Interviewer: The target is a Nudix hydrolase domain-containing protein from Mesotoga, and the binder is a nanobody.

Target sequence: MKVEFYERCQIEDKKLMYAVVVSNYRGSWLFVRHKARTTWEIPGGRREYDEPIIETAHRELFEETGALKYVLTEVCDYSVTGDSPDYGRVYFAEIAELGQLPSFEIAARTLSTNLPDQMTYPDIQSQIFEKVLAIRERGHLF

Starting nanobody: DVQLQESGGGLVQAGGSLRLSCAASGSLARMVVYGWWRQAPGKEREFVARISSTGRITLADSVKGRFTISIDSAENTLALQMNRLKPEDTAVYYCFASTTVTYWGQGTQVTVSS

Co-folded model of the target and the binder:
Amino acid sequence: MKVEFYERCQIEDKKLMYAVVVSNYRGSWLFVRHKARTTWEIPGGRREYDEPIIETAHRELFEETGALKYVLTEVCDYSVTGDSPDYGRVYFAEIAELGQLPSFEIAARTLSTNLPDQMTYPDIQSQIFEKVLAIRERGHLF
Amino acid sequence: DVQLQESGGGLVQAGGSLRLSCAASGSLARMVVYGWWRQAPGKEREFVARISSTGRITLADSVKGRFTISIDSAENTLALQMNRLKPEDTAVYYCFASTTVTYWGQGTQVTVSS
């Protein structure tokens, strides 16, 4: 699968299917594990019908991490080629406060200094994570 | 800068009702999501209810069928109608509203006696 990156907000909202929220809490990166899985992933998920992508980002961040206080920054857009081109928007969340993990699809959350070894979508999400790190290190957005 | 202020908390008998209100110093119409969390003594703050700017509502399982969340853009307020209250609903209730930044209220105490 090929991942391509676009400048932030380059893809029209209506074409975006996913929001991916690369999340940092007190200097550590936050990853989540879905109830049906043994692997970790970056918080995020699929747009629901009629939902603006920014609402998807807020909803998935809350549902998957329990974040109470945070700042969301739009970082870039991406596409994944395969059965059909899927577009997504990458956000960065600087989380100041976490609450109880809500009782939805997530079994656990974890904090790590880098990507966990056992990722659900290792090719796609490793590229997204490294892209966010590269942009952050240059200091352009956040 | 948006400041949020809860009101409507208090002491109520089990089975009773309360309506919490959250007033904002700035326009709530510009927010993306709104909601309520609560914190009982000795426990972590937990999710209660949220509503998005497009009207999508999510309720915690423990309050489904009993609580209703709504937003009144004309009065610039967020509301939580709490019916059939139980002692385990006793907590400080916090409203929030978010854009790229999340704003929180100071909290209002709800106490449900048996």
């Amino acid at each position: 699968m090929k991942v391509e990156f676009y400048e932030r907000c380059q893809i029209e909202d209506k074409k975006l299917m996913y929001a991916v929220v690369v999340s940092n809490y007190r200097g550590s990166w936050l990853f989540v594990r879905h109830k049906a899985r043994t692997t970790w992933e970056i918080p995020g998920g699929r747009r629901e019908y009629d939902e603006p992508i920014i609402e998807t980002a807020h909803r998935e961040l809350f549902e998957e991490t329990g974040a109470l206080k945070y700042v969301l920054t739009e970082v870039c857009d991406y596409s994944v080629t395969g059965d059909s081109p899927d577009y997504g928007r990458v956000y960065f969340a600087e989380i100041a406060e976490l609450g109880q993990l809500p009782s939805f699809e997530i079994a656990a959350r974890t904090l790590s200094t880098n990507l966990p070894d056992q990722m659900t979508y290792p090719d796609i999400q490793s590229q997204i994570f490294e892209k966010v790190l590269a942009i952050r290190e240059r200091g352009h957005l956040f | 800068d948006v400041q949020l202020q809860e009101s409507g908390g208090g002491l109520v008998q089990a089975g009773g009702s309360l309506r919490l209100s959250c007033a904002a110093s700035g326009s709530l119409a510009r927010m993306v999501v709104y909601g309520w969390w609560r914190q009982a003594p000795g426990k972590e703050r937990e999710f209660v209810a949220r509503i998005s700017s497009t009207g999508r509502i999510t309720l915690a399982d423990s309050v489904k069928g009993r609580f209703t969340i709504s937003i009144d853009s004309a009065e610039n307020t967020l509301a939580l109608q709490m019916n059939r209250l139980k002692p385990e609903d006793t907590a400080v209730y916090y409203c929030f509203a978010s854009t790229t930044v999340t704003y929180w209220g100071q909290g209002t105490q709800v106490t449900v006696s048996s």

Where is the site?

Designer: It spans a target helix carrying E55, H58, R59 and F62, the acidic loop from E48 to P52, and a strand from L68 to L72. Numbering is sequential along each chain, with no antibody scheme. Every structure and outcome here is computed, and none is measured.

Interviewer: The first mutant changes the nanobody's CDR2: R to D at position 50 and S to R at position 52. How does it fare?

Designer: It is far inferior by the score, so the starting design remains the incumbent, our running best. There, R50 lies against target R59 and F62, and S52 hydrogen-bonds to target E55. The mutant has no reliable pose, so its contacts are unknown.

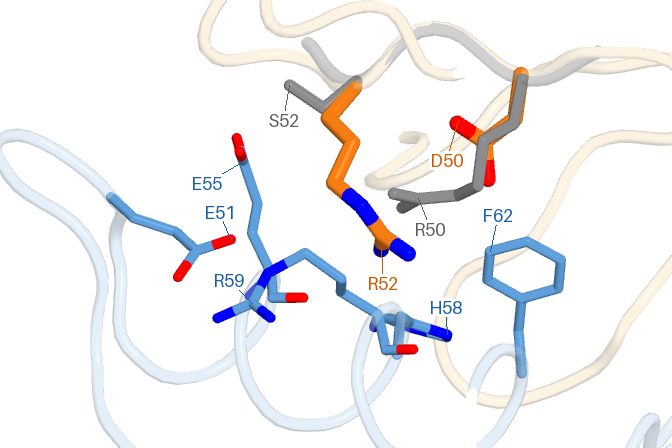
R to D at 50 and S to R at 52, overlaid on the earlier pose, with old side chains gray, new ones orange, and target residues including E55, R59 and F62 blue. Dashes in these pictures mark polar contacts in a single prediction; the discussion ignores those that don't recur across predictions.

Interviewer: What about V to L at position 32, in CDR1, with S to G at position 53?

Designer: That is predicted to weaken binding. V32 nestles against target I54, E55 and H58, while S53 hydrogen-bonds to E55. Leucine adds bulk and glycine removes a hydroxyl, but with the mutant's placement uncertain, either could be responsible.

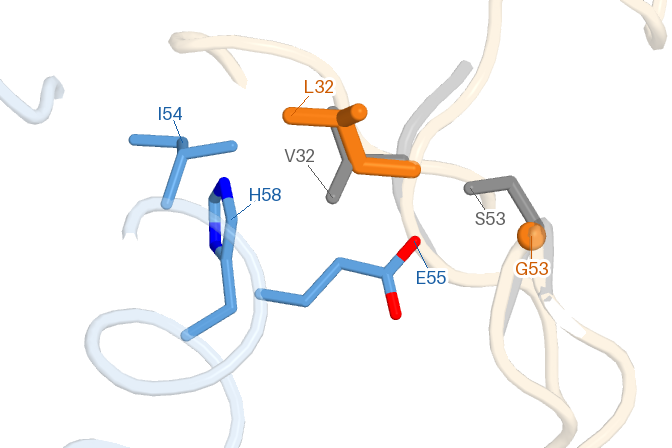
V to L at 32 and S to G at 53, beside target I54, E55 and H58.

Interviewer: And S to I at position 52 with T to N at position 54?

Designer: The calculation strongly disfavors it. Both original residues hydrogen-bond to target E55, and T54 also touches target P52. No dependable pose emerges, though small hydroxyl side chains plausibly suit that carboxylate better.

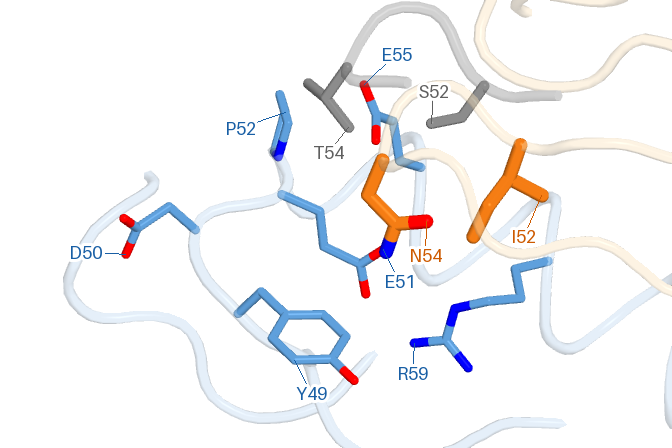
S to I at 52 and T to N at 54, near target P52 and E55.

Interviewer: S to A at position 53, with T to G at position 102 in CDR3?

Designer: This mutant is predicted to bind much more weakly, and cannot be placed confidently. Alanine lacks the hydroxyl that S53 offers target E55. T102 pairs backbone to backbone with target Y70, an arrangement that flexible glycine might loosen.

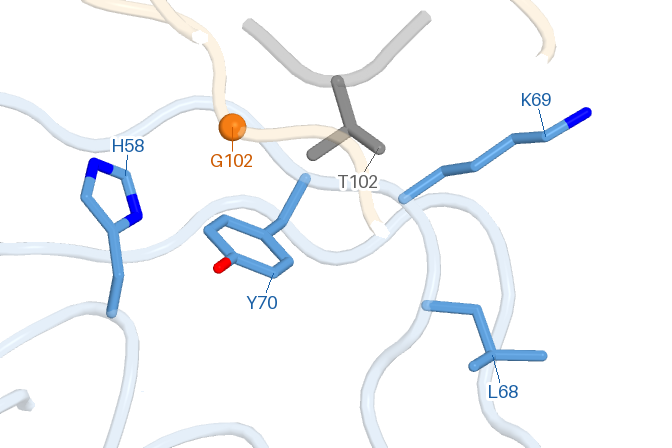
T to G at 102, with target L68, K69 and Y70.

Interviewer: What does S to M at position 52 do alone?

Designer: It is inferior by the score. The pose is unresolved, but methionine cannot reproduce serine's hydrogen bond to target E55, which may explain the loss.

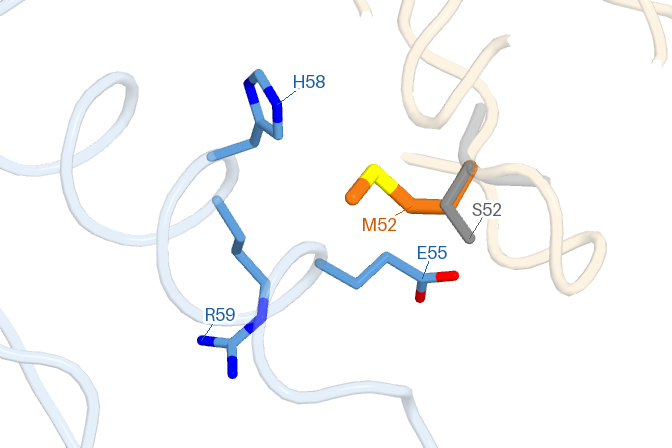
S to M at 52, with target E55, H58 and R59.

Interviewer: T to S at position 54, plus T to N at position 99 in CDR3?

Designer: The pair is predicted to strengthen binding greatly, and this mutant becomes the incumbent. S54 keeps both hydrogen bonds to target E55 and the contact with P52, shedding only threonine's packing against E55. N99 retains a backbone hydrogen bond to target H58. Such similar contacts do not explain the gain.

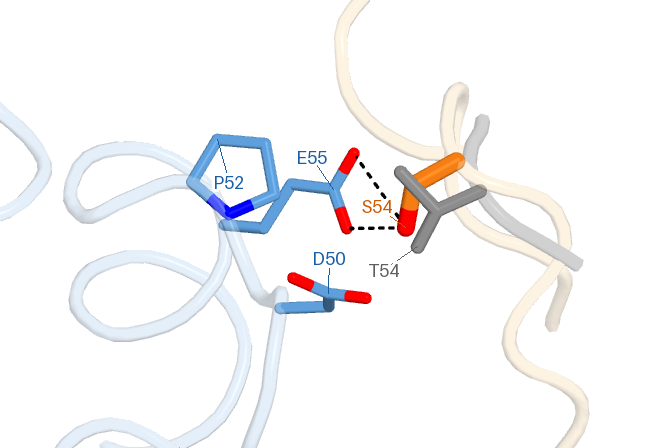
T to S at 54, beside target D50, P52 and E55.

Interviewer: How about V to G at position 33 and S to G at position 98?

Designer: Predicted binding is much weaker. V33 rests on target H58, and glycine loses that contact; position 98 only grazes the target either way. Binder S54 also loses its hydrogen bonds to target E55, suggesting that the glycines unsettle neighboring loops.

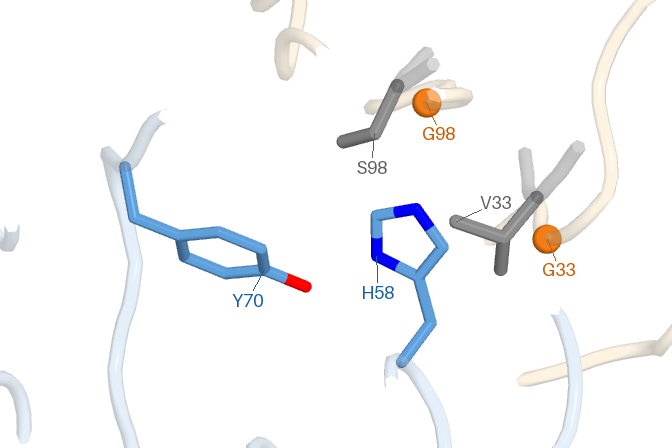
V to G at 33 and S to G at 98, near target H58 and Y70.

Interviewer: And S to R at position 53?

Designer: It is favored by the calculation and joins the incumbent. Serine's hydrogen bonds to target E55 disappear, and arginine only brushes that residue. Positive charge near an acidic patch may help, but the direct contacts do not account for the improvement.

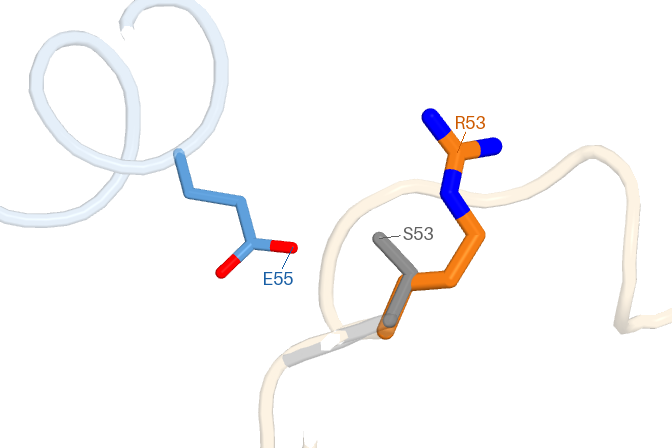
S to R at 53, beside target E55.

Interviewer: R to K at position 56, in CDR2, with T to E at position 102?

Designer: That is far inferior by the score, with no trustworthy pose. R56 forms a salt bridge with target E48, hydrogen-bonds to the Y49 backbone and touches E51. Lysine keeps the charge but may not reproduce that network. T102 touches target K69, yet a complementary charge there does not rescue the pair.

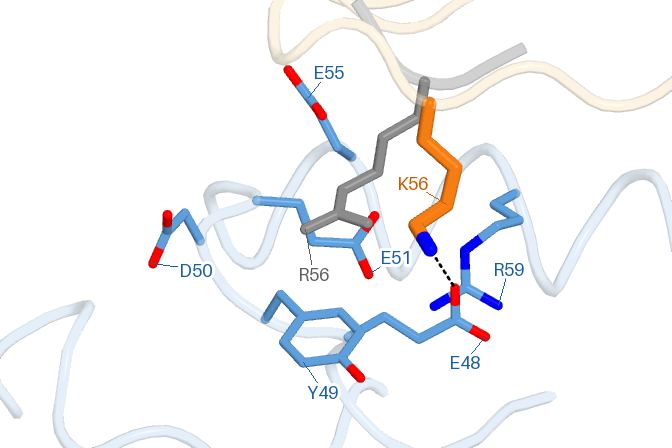
R to K at 56, with target E48, Y49 and E51.

Interviewer: T to D at position 100 and T to S at position 102?

Designer: This mutant is predicted to bind more tightly, and both mutations carry forward. The backbone pairings with target L72 and Y70 persist. S102 trades contact with target K69 for packing on Y70 and another hydrogen bond to its backbone. Binder F96 and V101 gain contacts with target Y70 and V71, respectively, so CDR3 may fit the strand more closely.

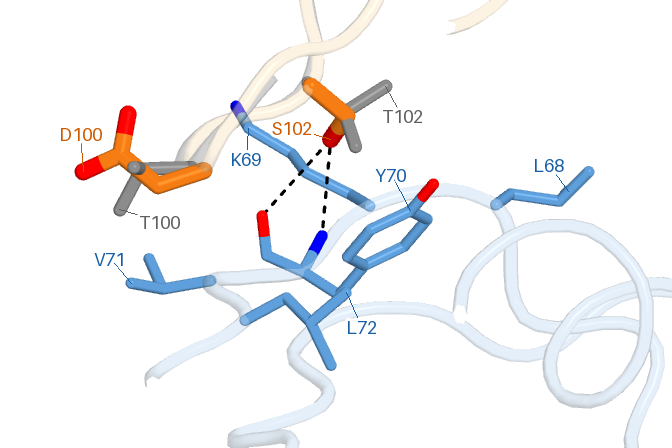
T to D at 100 and T to S at 102, along target L68 to L72.

Interviewer: R to N at position 50 with F to N at position 96?

Designer: The calculation disfavors it. N50 loses target R59 and scarcely reaches F62, while N96, in CDR3, gives up phenylalanine's contact with target Y70. Both smaller, polar replacements probably cover these aromatic rings less well.

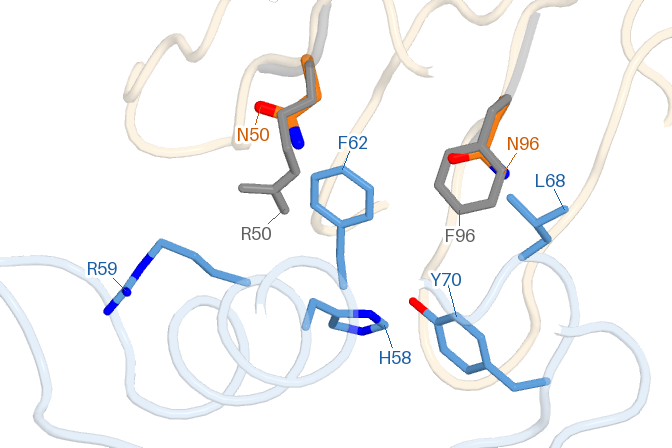
R to N at 50 and F to N at 96, with target R59, F62 and Y70.

Interviewer: S to R at position 54 and D to E at position 100?

Designer: Together they are predicted to weaken binding sharply. R54 lies against target P52 and E55 but loses both hydrogen bonds to E55, while E100 keeps the backbone pairing with target L72. The missing bonds are a plausible cause, though the mutations are not separated.

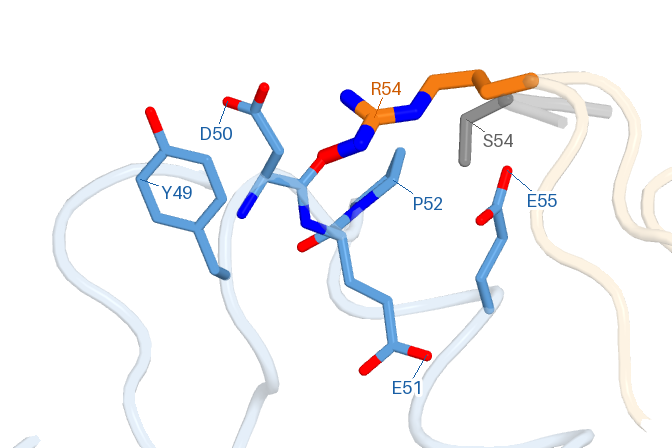
S to R at 54, near target P52 and E55.

Interviewer: What happens with N to T at position 99, restoring the starting residue?

Designer: It is far inferior by the score. Both residues make the backbone hydrogen bond to target H58, so the contacts leave the difference unexplained. This single reversion does suggest that asparagine contributes to the earlier gain alongside S54.

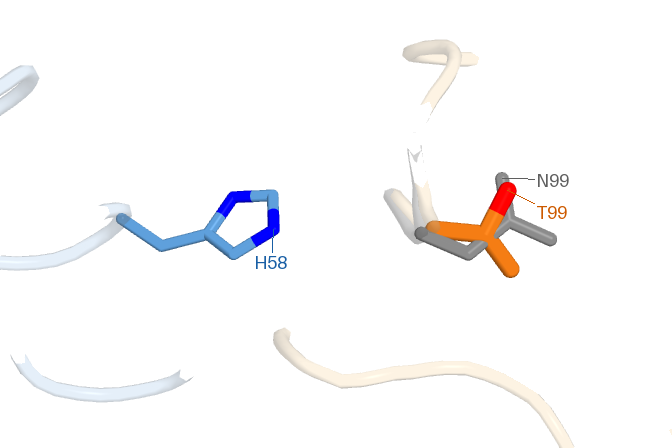
N to T at 99, beside target H58.

Interviewer: V to K at position 32 with S to G at position 52?

Designer: The mutant is predicted to bind far more weakly, and its placement is uncertain. Lysine may fit poorly where valine meets target I54, E55 and H58, and glycine removes the hydroxyl that S52 presents to target E55.

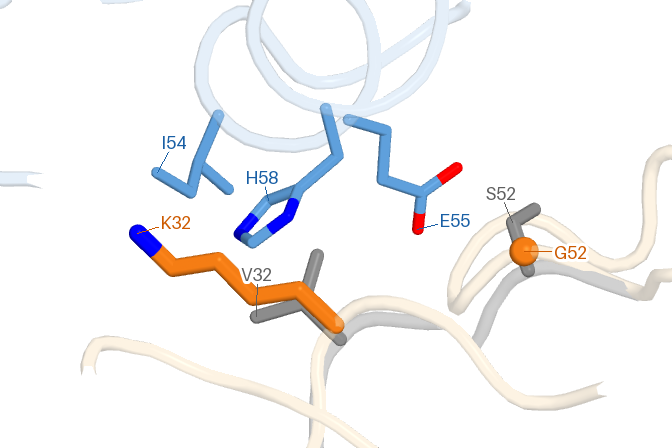
V to K at 32 and S to G at 52, overlaid on the earlier pose by target I54, E55 and H58.

Interviewer: And S to N at position 102?

Designer: It is strongly disfavored by the calculation. N102 keeps the pairing with target Y70 and adds contacts with L68 and K69, but binder F96 loses its hold on Y70. The larger side chain may disturb nearby packing, so extra contacts at one position can mislead.

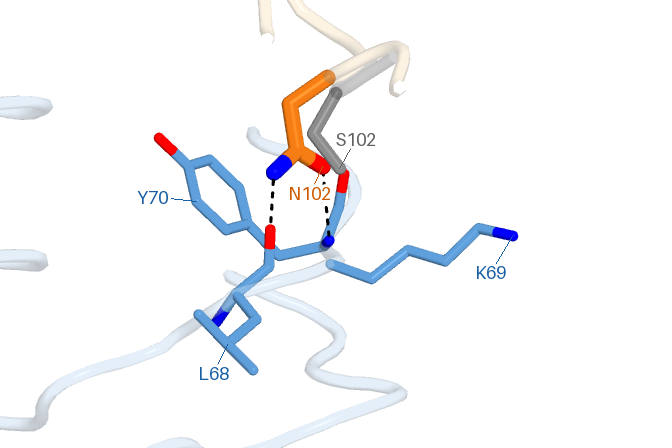
S to N at 102, with target L68, K69 and Y70.

Interviewer: R to E at position 56 and D to N at position 100?

Designer: Predicted binding weakens greatly. E56 merely touches target Y49, losing arginine's salt bridge, hydrogen bond and E51 contact. N100 preserves the pairing with target L72. Placing a negative charge beside the acidic loop seems the likelier cause.

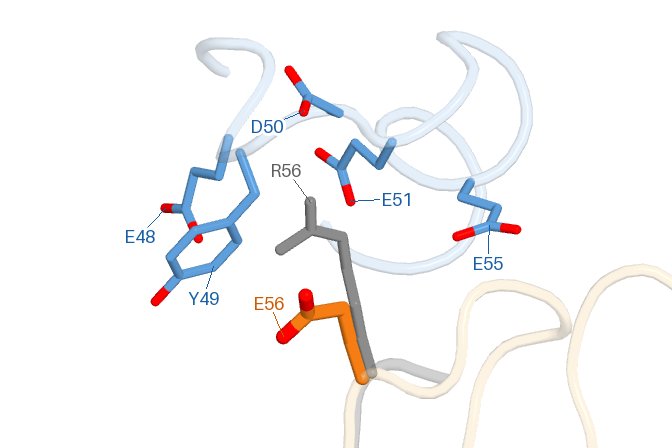
R to E at 56, near target E48, Y49 and E51.

Interviewer: R to S at position 30, in CDR1, with S to F at position 98?

Designer: By the score, it is much inferior. Position 30 makes no lasting target contact either way. In the incumbent, S98 hydrogen-bonds to target Y70; phenylalanine instead presses against H58 and Y70. Binder F96, V101 and S102 all lose packing on the target strand, which suggests crowding.

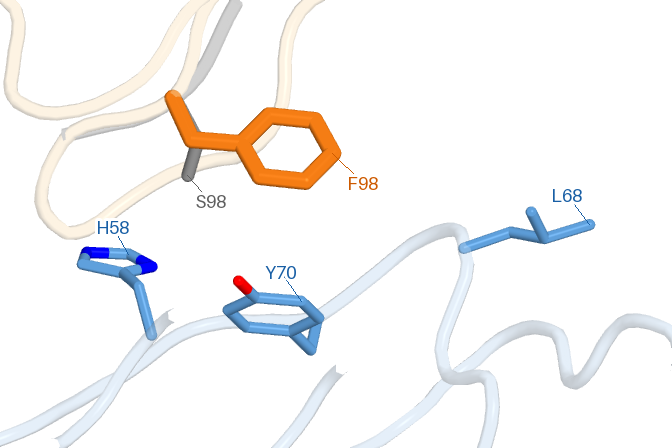
S to F at 98, with target H58, L68 and Y70.

Interviewer: And R to V at position 50?

Designer: It is predicted to bind more weakly. Valine still meets target F62 but no longer reaches R59, so arginine's length appears useful even beside another positive residue.

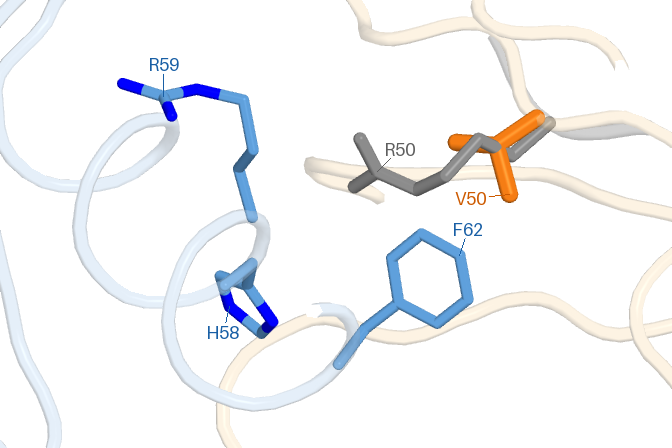
R to V at 50, beside target H58, R59 and F62.

Interviewer: Which design comes out best overall?

Designer: The incumbent, which is far superior to the start by the score. It carries S to R at position 53, T to S at 54, T to N at 99, T to D at 100 and T to S at 102, and its interface is predicted with confidence.

Final sequence: DVQLQESGGGLVQAGGSLRLSCAASGSLARMVVYGWWRQAPGKEREFVARISRSGRITLADSVKGRFTISIDSAENTLALQMNRLKPEDTAVYYCFASNDVSYWGQGTQVTVSS

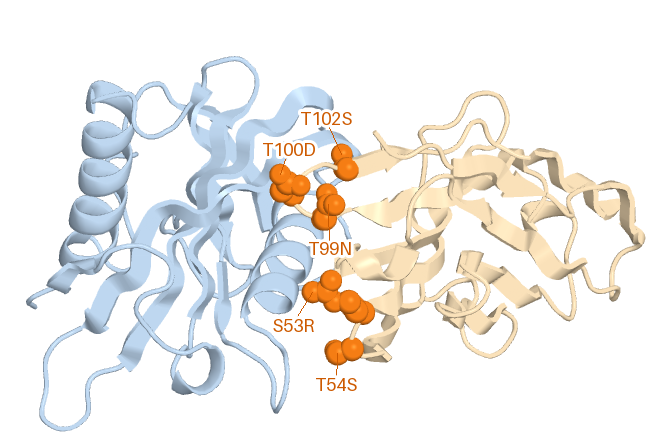
The final complex, with the target pale blue, the binder pale orange and side chains that differ from the start as orange spheres.

Interviewer: What does this target want from a binder?

Designer: In CDR2, the predictions favor small hydrogen-bonding side chains, S52 and S54, around target E55, and arginine at 56 against the acidic loop. Arginine is also preferred at 53, with little direct contact, and at 50, where it spans target R59 and F62. Binder V32 and V33 supply compact hydrophobic packing on the helix, while framework W37, F47 and W104 cover target F62 and L68.

In CDR3, they favor backbone pairing with the target strand through D100 and S102, introduced together, with aromatic F96 and small S98 against target Y70. Asparagine is preferred to threonine at 99, for reasons the contacts do not reveal.

The calculations argue against more bulk at 52 or 102 and shorter side chains at 50. Less certainly, because the evidence comes from paired mutations, they discourage bulk at 32, 54 or 98, glycine at 33, 98 or 102, and negative charge at 56.